# Antibody Fv designs against a Comamonadaceae excisionase

The target is an excisionase from Comamonadaceae, possibly a single domain of it: MKHTETSETRADANVPALGPEWIRAEKYFELTGTPVETVRHYKKQGWWLPGKHIATVANRLHVNIKEADAWISKQAKNSQRA

The starting Fv, with heavy and light chains each numbered sequentially: VH: EVQLQQSGAELVKPGASVKLSCTASGFTVTDYFMHWVKQRPEQGLEWIGRILLEYKIIKYDPKFQGKATITADTSSNTAYLQLSSLTSEDTAVYYCARIFVSNYWGQGTTLTVSS VL: DIVLTQSQKFMSTSVGDRVSVTCKASQNIMSFFAWYQQKPGQSPKALIYSASKRHSGVPDRFTGSGSGTDFTLTISNVQSEDLAEYFCQQNLGESYTFGGGTKLEIK

The two are predicted to dock like this:
Amino acid sequence: MKHTETSETRADANVPALGPEWIRAEKYFELTGTPVETVRHYKKQGWWLPGKHIATVANRLHVNIKEADAWISKQAKNSQRA
Amino acid sequence: EVQLQQSGAELVKPGASVKLSCTASGFTVTDYFMHWVKQRPEQGLEWIGRILLEYKIIKYDPKFQGKATITADTSSNTAYLQLSSLTSEDTAVYYCARIFVSNYWGQGTTLTVSS
Amino acid sequence: DIVLTQSQKFMSTSVGDRVSVTCKASQNIMSFFAWYQQKPGQSPKALIYSASKRHSGVPDRFTGSGSGTDFTLTISNVQSEDLAEYFCQQNLGESYTFGGGTKLEIK
Repeated sequence: MKHTETSETRADANVPALGPEWIRAEKYFELTGTPVETVRHYKKQGWWLPGKHIATVANRLHVNIKEADAWISKQAKNSQRA
Repeated sequence: EVQLQQSGAELVKPGASVKLSCTASGFTVTDYFMHWVKQRPEQGLEWIGRILLEYKIIKYDPKFQGKATITADTSSNTAYLQLSSLTSEDTAVYYCARIFVSNYWGQGTTLTVSS
Repeated sequence: DIVLTQSQKFMSTSVGDRVSVTCKASQNIMSFFAWYQQKPGQSPKALIYSASKRHSGVPDRFTGSGSGTDFTLTISNVQSEDLAEYFCQQNLGESYTFGGGTKLEIK
């Protein structure tokens, strides 16, 4: 049996268990050209949400590559709004 | 040394299919987004799509949906572009690339579709 | 989808000049934008990513600027080897569309 309640309940309530789609922000930069500073900016602005687009594990920033890609695509549609 | 080596020129008939290859050295092709770009004389560059096989992410420009199929194979370290139902509009040079932070391009493959 | 327009298809300049290549997006693309150079007979080469960041090995005379809808590639102190076609590209949408290109001629 896994003991997820004791290790994941305190500050990490909004952070899912990291799966294969979660990559270090430095790797995300290597793959997409998005600077780590830009990822931090998106977090600070509340555009990328803990537990959905980003997560901090052991003081290392991670990005969900599929959720980030979906968010970027949605911005193209949203920028067409009046 | 990072290199992308593309397959040789192709001359094919309308209605046929073709599979173009792009073999990487110096890195594992499935660990990076591999992009495909079409270039026709005087038409400029057209983005076809990209693949990141490690995370099963594949995307196409809508104009190439149904025309192009992008795949990659870890054992041969090769990315592929398959084009179906060829017409004269498919006559072009096709590039594979690992871009944005990286700047690696294949030499291009010339495809000629002619009766 | 997102259209990029390079209104100047051809430009002519001289060695030592300063020239600007422009690109306009049909919608706000923030800084999800890049510049490419293609010299005659060669594959394309990336110059600028994230609108203003130079790729490794790109000379300082190449400067990218702009955000949103209006982007500019400026070449200071133009050199004879800058003879090329220059393309813009956006990477915000589902498709990473290119502009139509600007051919730079050096006298």

All structures here are computer models, and every effect on binding is a prediction made by evaluating them, not a measurement.

Design 1. Heavy Y55K + light M30N ranks worse than the starting Fv, which serves as the current lead. In the lead, heavy Y55 lies against target P20, E21 and I23, and light M30 against target Q75. The variant cannot be placed reliably on the target, so its contacts are unknown. Trading a ring and a greasy side chain for polar ones may remove useful packing at either site.

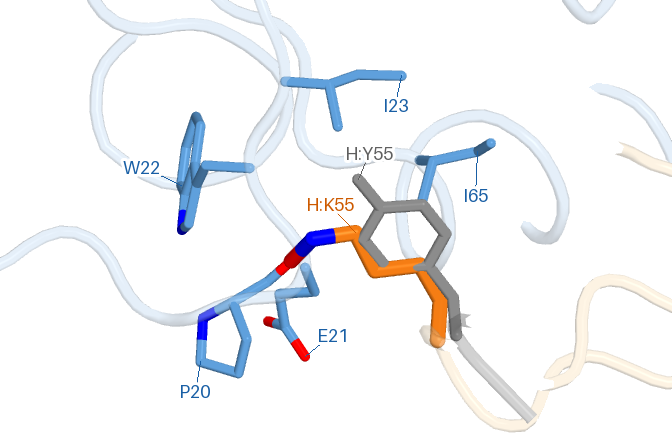
Heavy Y55K beside target P20, E21, W22, I23 and I65, with the old side chain gray, the new one orange and target residues blue. The close-ups each come from a single predicted structure, whose polar contacts are dashed; the description keeps to bonds found in a majority of the models.

Design 2. Heavy F33L + light L92H also ranks worse, and its binding mode is uncertain. Heavy F33, in CDR-H1, normally covers target L31 and I65, while light L92, in CDR-L3, meets target I72, Q75 and A76. A smaller side chain on the first patch or a more polar one on the second could weaken hydrophobic contact.

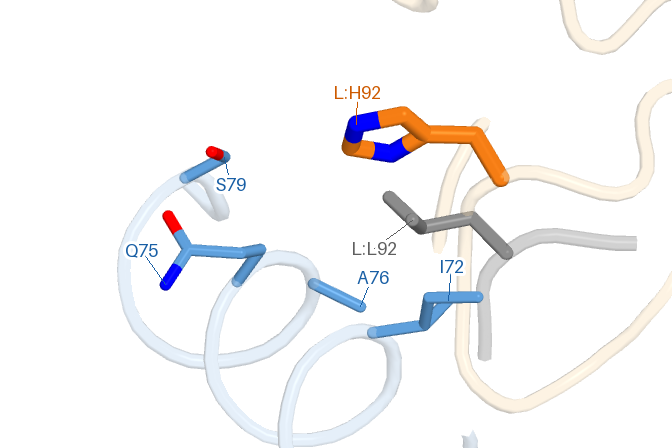
Light L92H with target I72, Q75, A76 and S79.

Design 3. With light Q27N + N28T + G93S, the ranking is essentially unchanged. Light Q27 hydrogen-bonds to target S79 and the A76 backbone and rests on Q80, whereas the shorter asparagine bonds only to the S79 backbone. Light T28 loses its predecessor's backbone bond to target S79, light S93 remains peripheral, and light L92 comes off target I72. The polar contacts near the target's C-terminus appear to be negotiable.

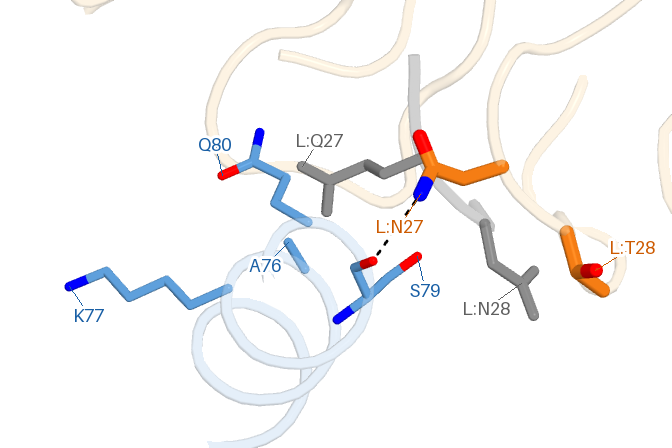
Light Q27N + N28T with target A76, K77, S79 and Q80.

Design 4. Heavy Y32A + heavy I57T + light L92F ranks below the current lead. No dependable complex emerges. In the lead, heavy Y32 hydrogen-bonds to target E30 and packs against E30 and L31, which alanine is too small to reproduce. Threonine also offers less nonpolar surface where heavy I57 meets target I65 and K66, and phenylalanine adds bulk at light 92. Any of these could contribute.

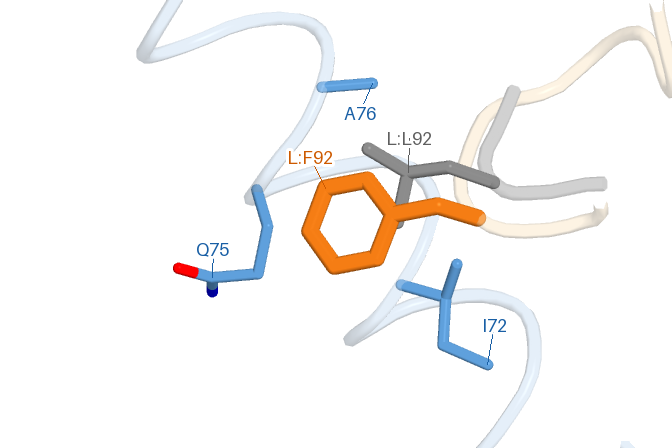
Light L92F with target I72, Q75 and A76.

Design 5. Heavy D31E + light L92F + light E94S ranks level with the lead. Heavy 31 only grazes target K27 and L31 with either acid. Light F92 keeps target Q75 and A76 but loses I72, and serine gives up the hydrogen bond from light E94 to target S73. Light N28 and M30 lose contacts too. Since L92F is tolerated here, the heavy substitutions become the likelier problem in design 4.

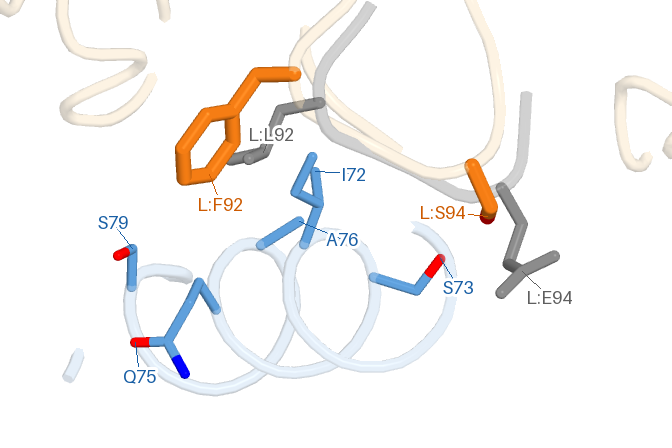
Light L92F + E94S with target I72, S73, Q75, A76 and S79.

Design 6. The ranking worsens with heavy F33L + light Y49R, and the model settles on no trustworthy arrangement. Light Y49 is a framework residue whose ring lies on target F29, so arginine brings a charge to an aromatic contact. Heavy F33L again shrinks the cover over target L31 and I65, and the two effects cannot be separated.

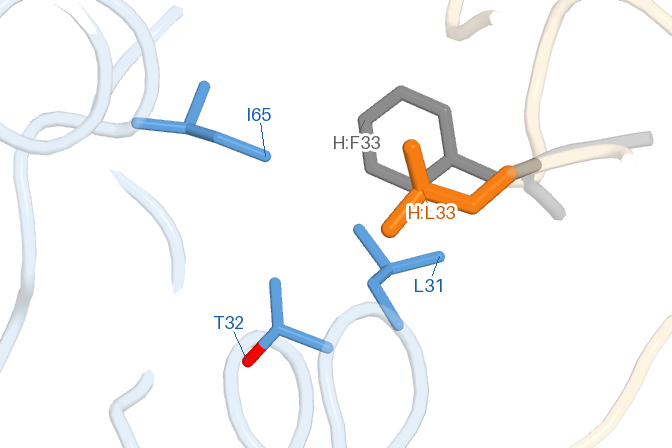
Heavy F33L with target L31, T32 and I65.

Design 7. Heavy Y55H + light Q27L leaves the ranking about where it was. Histidine keeps the packing on target P20 and I23, drops E21 and adds a hydrogen bond to the P20 backbone. Light L27 rests on target A76 and Q80 without glutamine's hydrogen bonds, again suggesting that these are dispensable. Heavy 55 seems to accept a smaller, more polar ring.

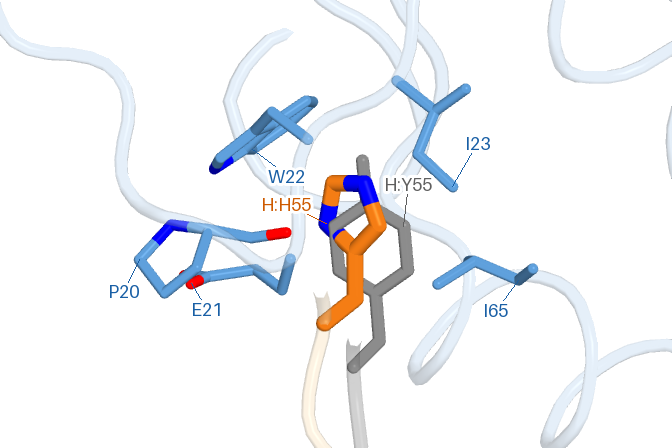
Heavy Y55H with target P20, E21, W22, I23 and I65.

Design 8. Heavy V101L + light Y96R ranks neither better nor worse. In CDR-H3, leucine keeps valine's contact with target F29 but not G33. Light Y96 only skims target D69, and arginine forms no lasting contact despite its complementary charge. Elsewhere, heavy L52 gains packing on target L31 while heavy K59 loses its salt bridge to D69, so gains and losses may cancel.

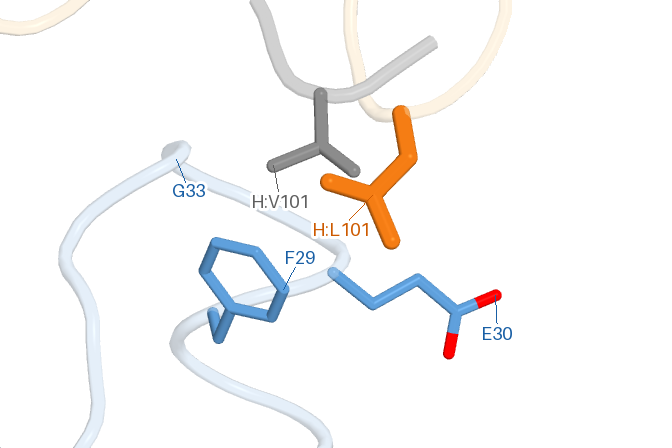
Heavy V101L with target F29, E30 and G33.

Design 9. Heavy F33L + heavy I57L + light Q27N ranks worse, with no reliable placement on the target. Light Q27N was tolerated in design 3, and heavy I57L keeps a hydrophobic side chain for target I65 and K66. Suspicion falls on heavy F33L, which recurs in poorly ranked designs although it is never tested alone. Target L31 and I65 probably need the broader face of phenylalanine.

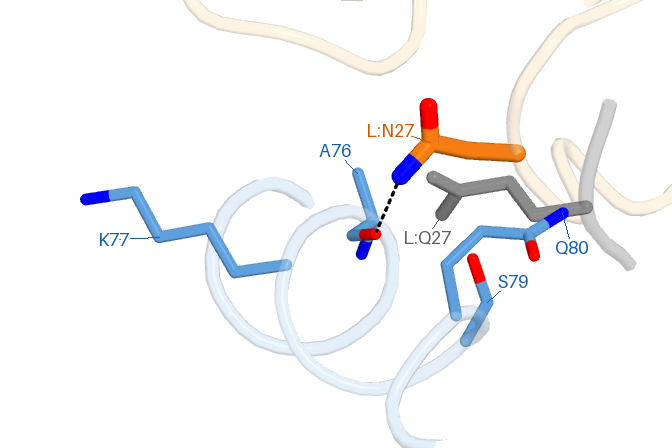
Light Q27N with target A76, K77, S79 and Q80.

Design 10. For heavy Y55H + light G93R, the ranking holds steady. Heavy H55 again bonds to the target P20 backbone, now packing on E21 and I65 and bonding through its own backbone to K66. Light R93 goes beyond glycine's marginal contact to pack on target A76 and hydrogen-bond to S79. Heavy Y32 and R98 gain polar contacts with target K27 and E30, respectively, but heavy V101 and light Q27 and N28 lose contacts. The rearrangement brings no net predicted benefit.

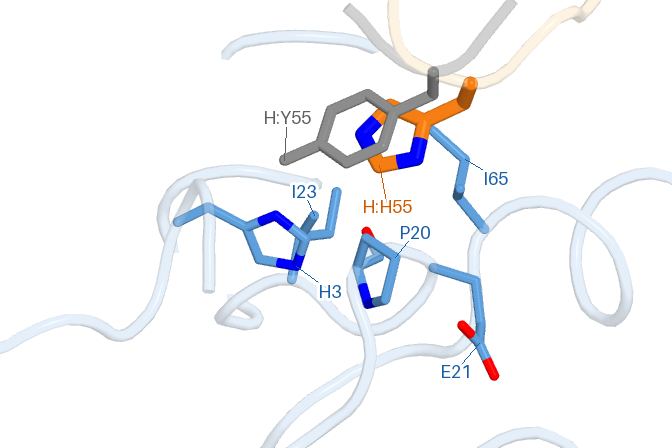
Heavy Y55H with target H3, P20, E21, I23 and I65.

Design 11. Heavy R50Y + light G93D ranks far worse and yields no credible complex. Heavy R50, in CDR-H2, forms a salt bridge with target D69 that neutral tyrosine cannot replace. Light 93 has accepted serine and arginine, which points toward the lost bridge as the cause, though an aspartate near target S73 and A76 may carry its own penalty.

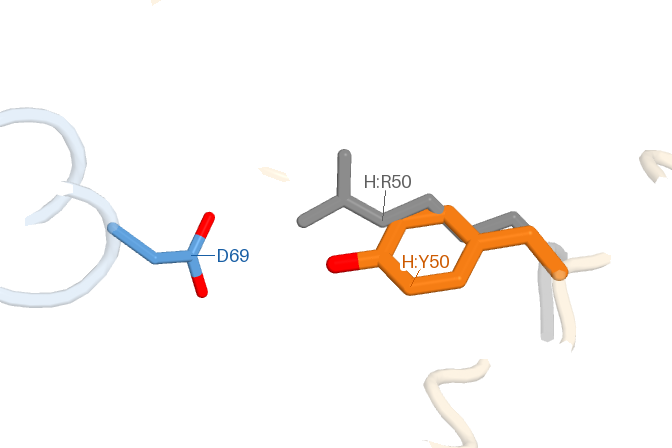
Heavy R50Y near target D69, with the variant laid onto the earlier design's pose.

Design 12. Heavy Y55F + F100G ranks better and becomes the current lead. Heavy F55 retains target P20, E21 and I23, adds I65 and makes a backbone hydrogen bond to K66. Heavy 100 touches the target only lightly before and after, but its neighbor V101 gains a backbone-to-backbone bond with target E30. Heavy V101 and light S50 lose contacts with target G33, as does light L92 with I72. A less polar ring may suit the I23/I65 patch, and glycine may let CDR-H3 settle differently, but neither is isolated.

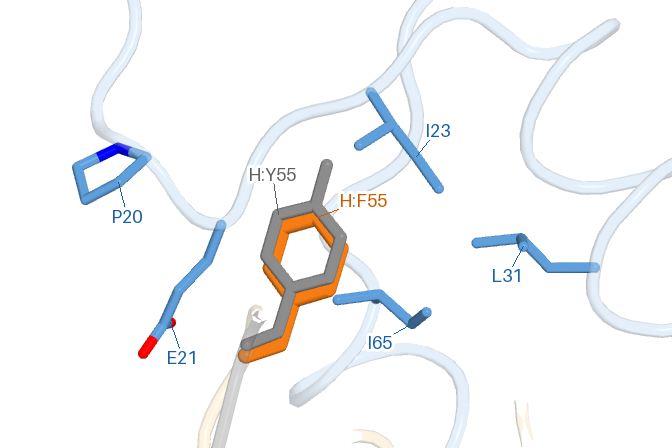
Heavy Y55F with target P20, E21, I23, L31 and I65.

Design 13. Heavy D31K + heavy F55Y + light L92F ranks worse than the new lead. The restored tyrosine packs on the same target residues as phenylalanine but lacks the backbone bond to K66. Heavy K31 brings a positive charge loosely alongside target K27, and light F92 meets target Q75 and A76 just as leucine does. Charge repulsion or the returning hydroxyl could be responsible, but with several light contacts gained, the contacts give no clear explanation.

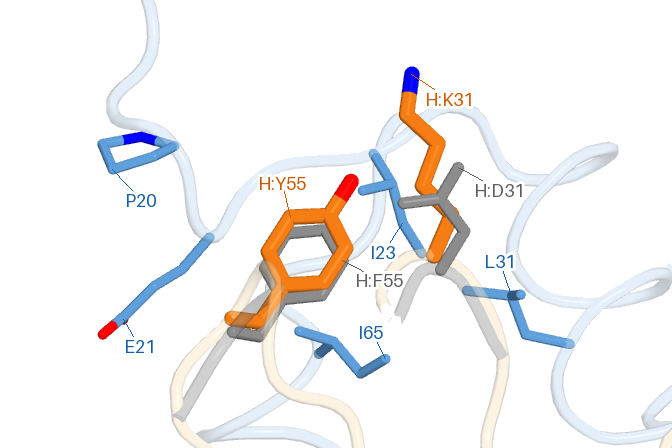
Heavy F55Y + D31K with target P20, E21, I23, L31 and I65.

Design 14. A far worse ranking follows heavy D31S + Y32T. Heavy 31 stays marginal, while threonine loses tyrosine's hydrogen bond to target E30 and its packing on E30 and L31, leaving only a glancing touch on L31. Light M30 also leaves target Q75. Together with design 4, this suggests that heavy 32 needs tyrosine's reach and ring, and that a hydroxyl on a short side chain is not enough.

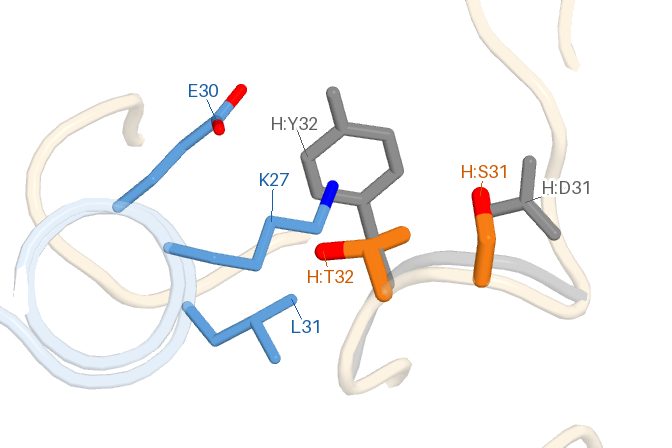
Heavy Y32T + D31S with target K27, E30 and L31.

Design 15. Light S50N + E94L ranks better, and both substitutions are carried forward. In CDR-L2, serine only brushes target G33 and P35, whereas the larger asparagine packs on P35. Light L94 keeps glutamate's packing on target S73 without its hydrogen bond, which design 5 also shed with no evident cost. The gain may come from fuller contact at target P35, from no longer holding a charge against the S73 helix, or both.

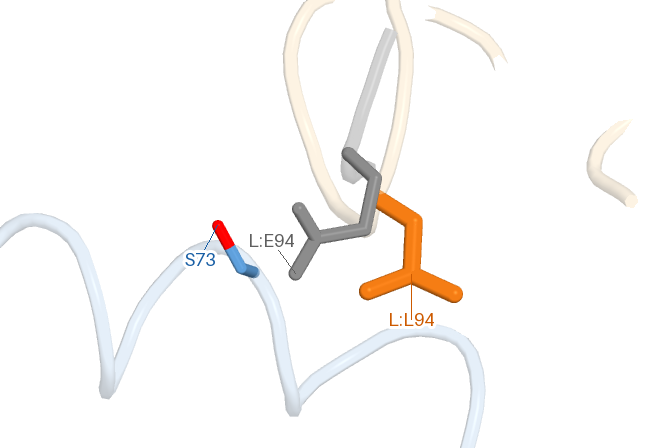
Light E94L with target S73.

Design 16. Heavy Y32P + light G93N ranks far below the current lead, and its docking is too uncertain to interpret. Proline removes the ring and hydroxyl that engage target E30 and L31, and may distort CDR-H1. Asparagine adds bulk where light G93 sits loosely by target I72, S73 and A76. The earlier results at heavy 32 make the missing tyrosine the stronger suspect.

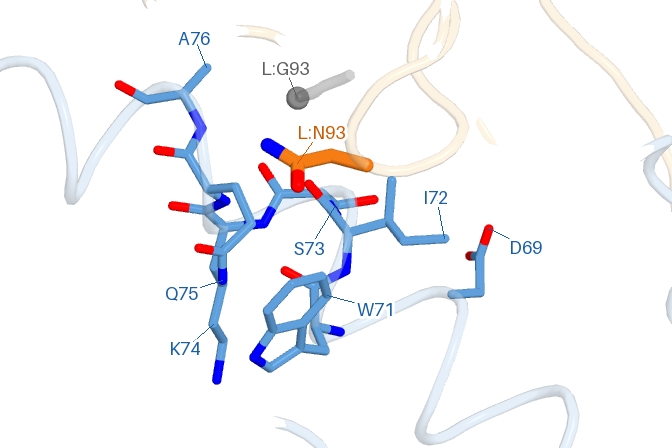
Light G93N near target D69 and W71 through A76, with the variant laid onto the earlier design's pose.

Design 17. Heavy K59R + light M30L + light F32L ranks better and takes over as the lead. Arginine preserves lysine's salt bridge to target D69 and also packs against it. Light L30 turns a faint contact with target Y42 into packing, while light L32 gives up phenylalanine's hold on target I72. The pose shifts: heavy I57 reaches target D69 and light N50 bonds to the G33 backbone, but light Y49 leaves G33 and light K53 loses a salt bridge to target E37. The benefit may belong to this repositioning as a whole.

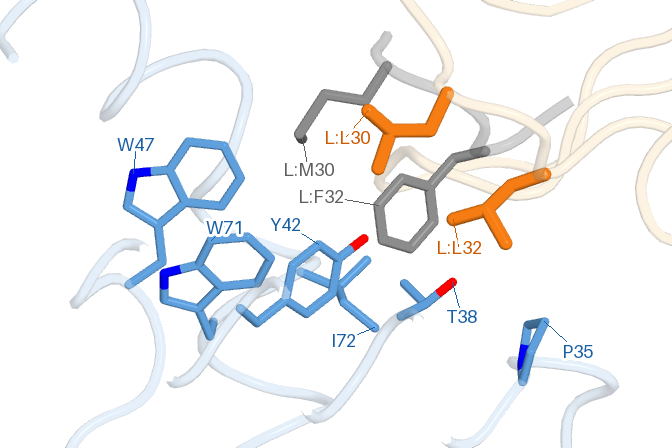
Light F32L + M30L with target P35, T38, Y42, W47, W71 and I72.

Design 18. With heavy I57L + heavy V101P + light S95P, the ranking is better again, and all three are kept. Heavy L57 covers target I65, K66 and D69 as isoleucine did. Heavy P101 packs on target F29, E30 and now G33, though without valine's backbone bond to E30. Light 95 has no stable target contact in either form. Heavy R59, light I2 and light L92 gain packing on target S73, A76 and Q75, respectively. The prolines may hold the CDR3 loops in favorable shapes, but their separate effects are unknown.

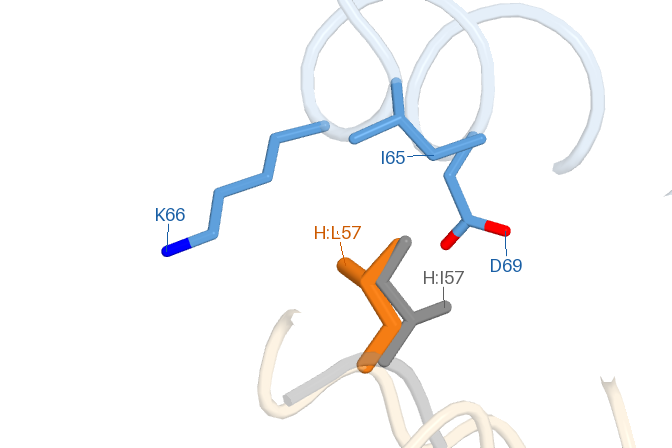
Heavy I57L with target I65, K66 and D69.

Design 18 is the best overall, ranking far better than the starting Fv with a confidently predicted interface. It carries heavy Y55F + I57L + K59R + F100G + V101P and light M30L + F32L + S50N + E94L + S95P.

Final sequence: VH: EVQLQQSGAELVKPGASVKLSCTASGFTVTDYFMHWVKQRPEQGLEWIGRILLEFKLIRYDPKFQGKATITADTSSNTAYLQLSSLTSEDTAVYYCARIGPSNYWGQGTTLTVSS VL: DIVLTQSQKFMSTSVGDRVSVTCKASQNILSLFAWYQQKPGQSPKALIYNASKRHSGVPDRFTGSGSGTDFTLTISNVQSEDLAEYFCQQNLGLPYTFGGGTKLEIK

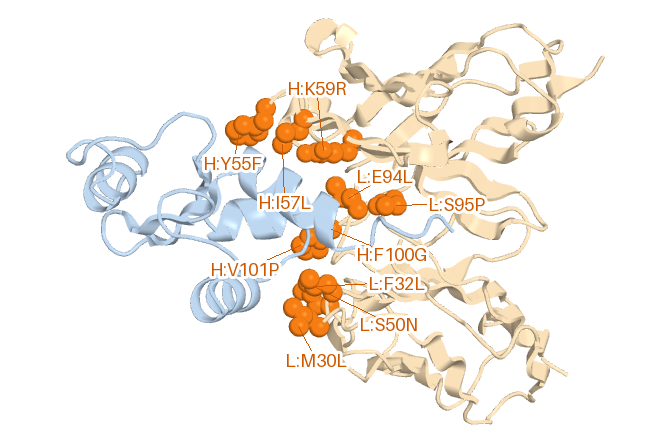
The final complex, with the target pale blue, the binder pale orange and side chains that differ from the start shown as orange spheres.

The predictions favor a binder anchored by heavy aromatics, although no substitution was tested alone. Tyrosine at heavy 32 supplies a ring and a hydrogen bond for target E30 and L31, and phenylalanine at heavy 33 covers target L31, T32 and I65. Heavy 55 suits a ring against target E21, I23 and I65, with phenylalanine in the best design and histidine tolerated. Target D69 favors positive partners, ideally arginines at heavy 50 and 59, with leucine or isoleucine alongside at heavy 57. Glycine and proline at heavy 100 and 101 suit the surface around target F29, E30 and G33.

On the light side, the models favor leucines at 30, 92 and 94 against target Y42, Q75 and I72/S73, respectively. Asparagines at light 50 and 91 bond to the target backbone at G33 and T32. Light 27 and 28 appear forgiving, and extra polar contacts toward the target's C-terminus bring no evident gain.

The main things to avoid, by these predictions, are shrinking heavy Y32 or F33 and removing the charge of heavy R50. Lysine at heavy 31 or 55, threonine at heavy 57, and light M30N, Y49R, L92H, G93D and G93N appear only in worse-ranked designs, but their individual effects remain unresolved.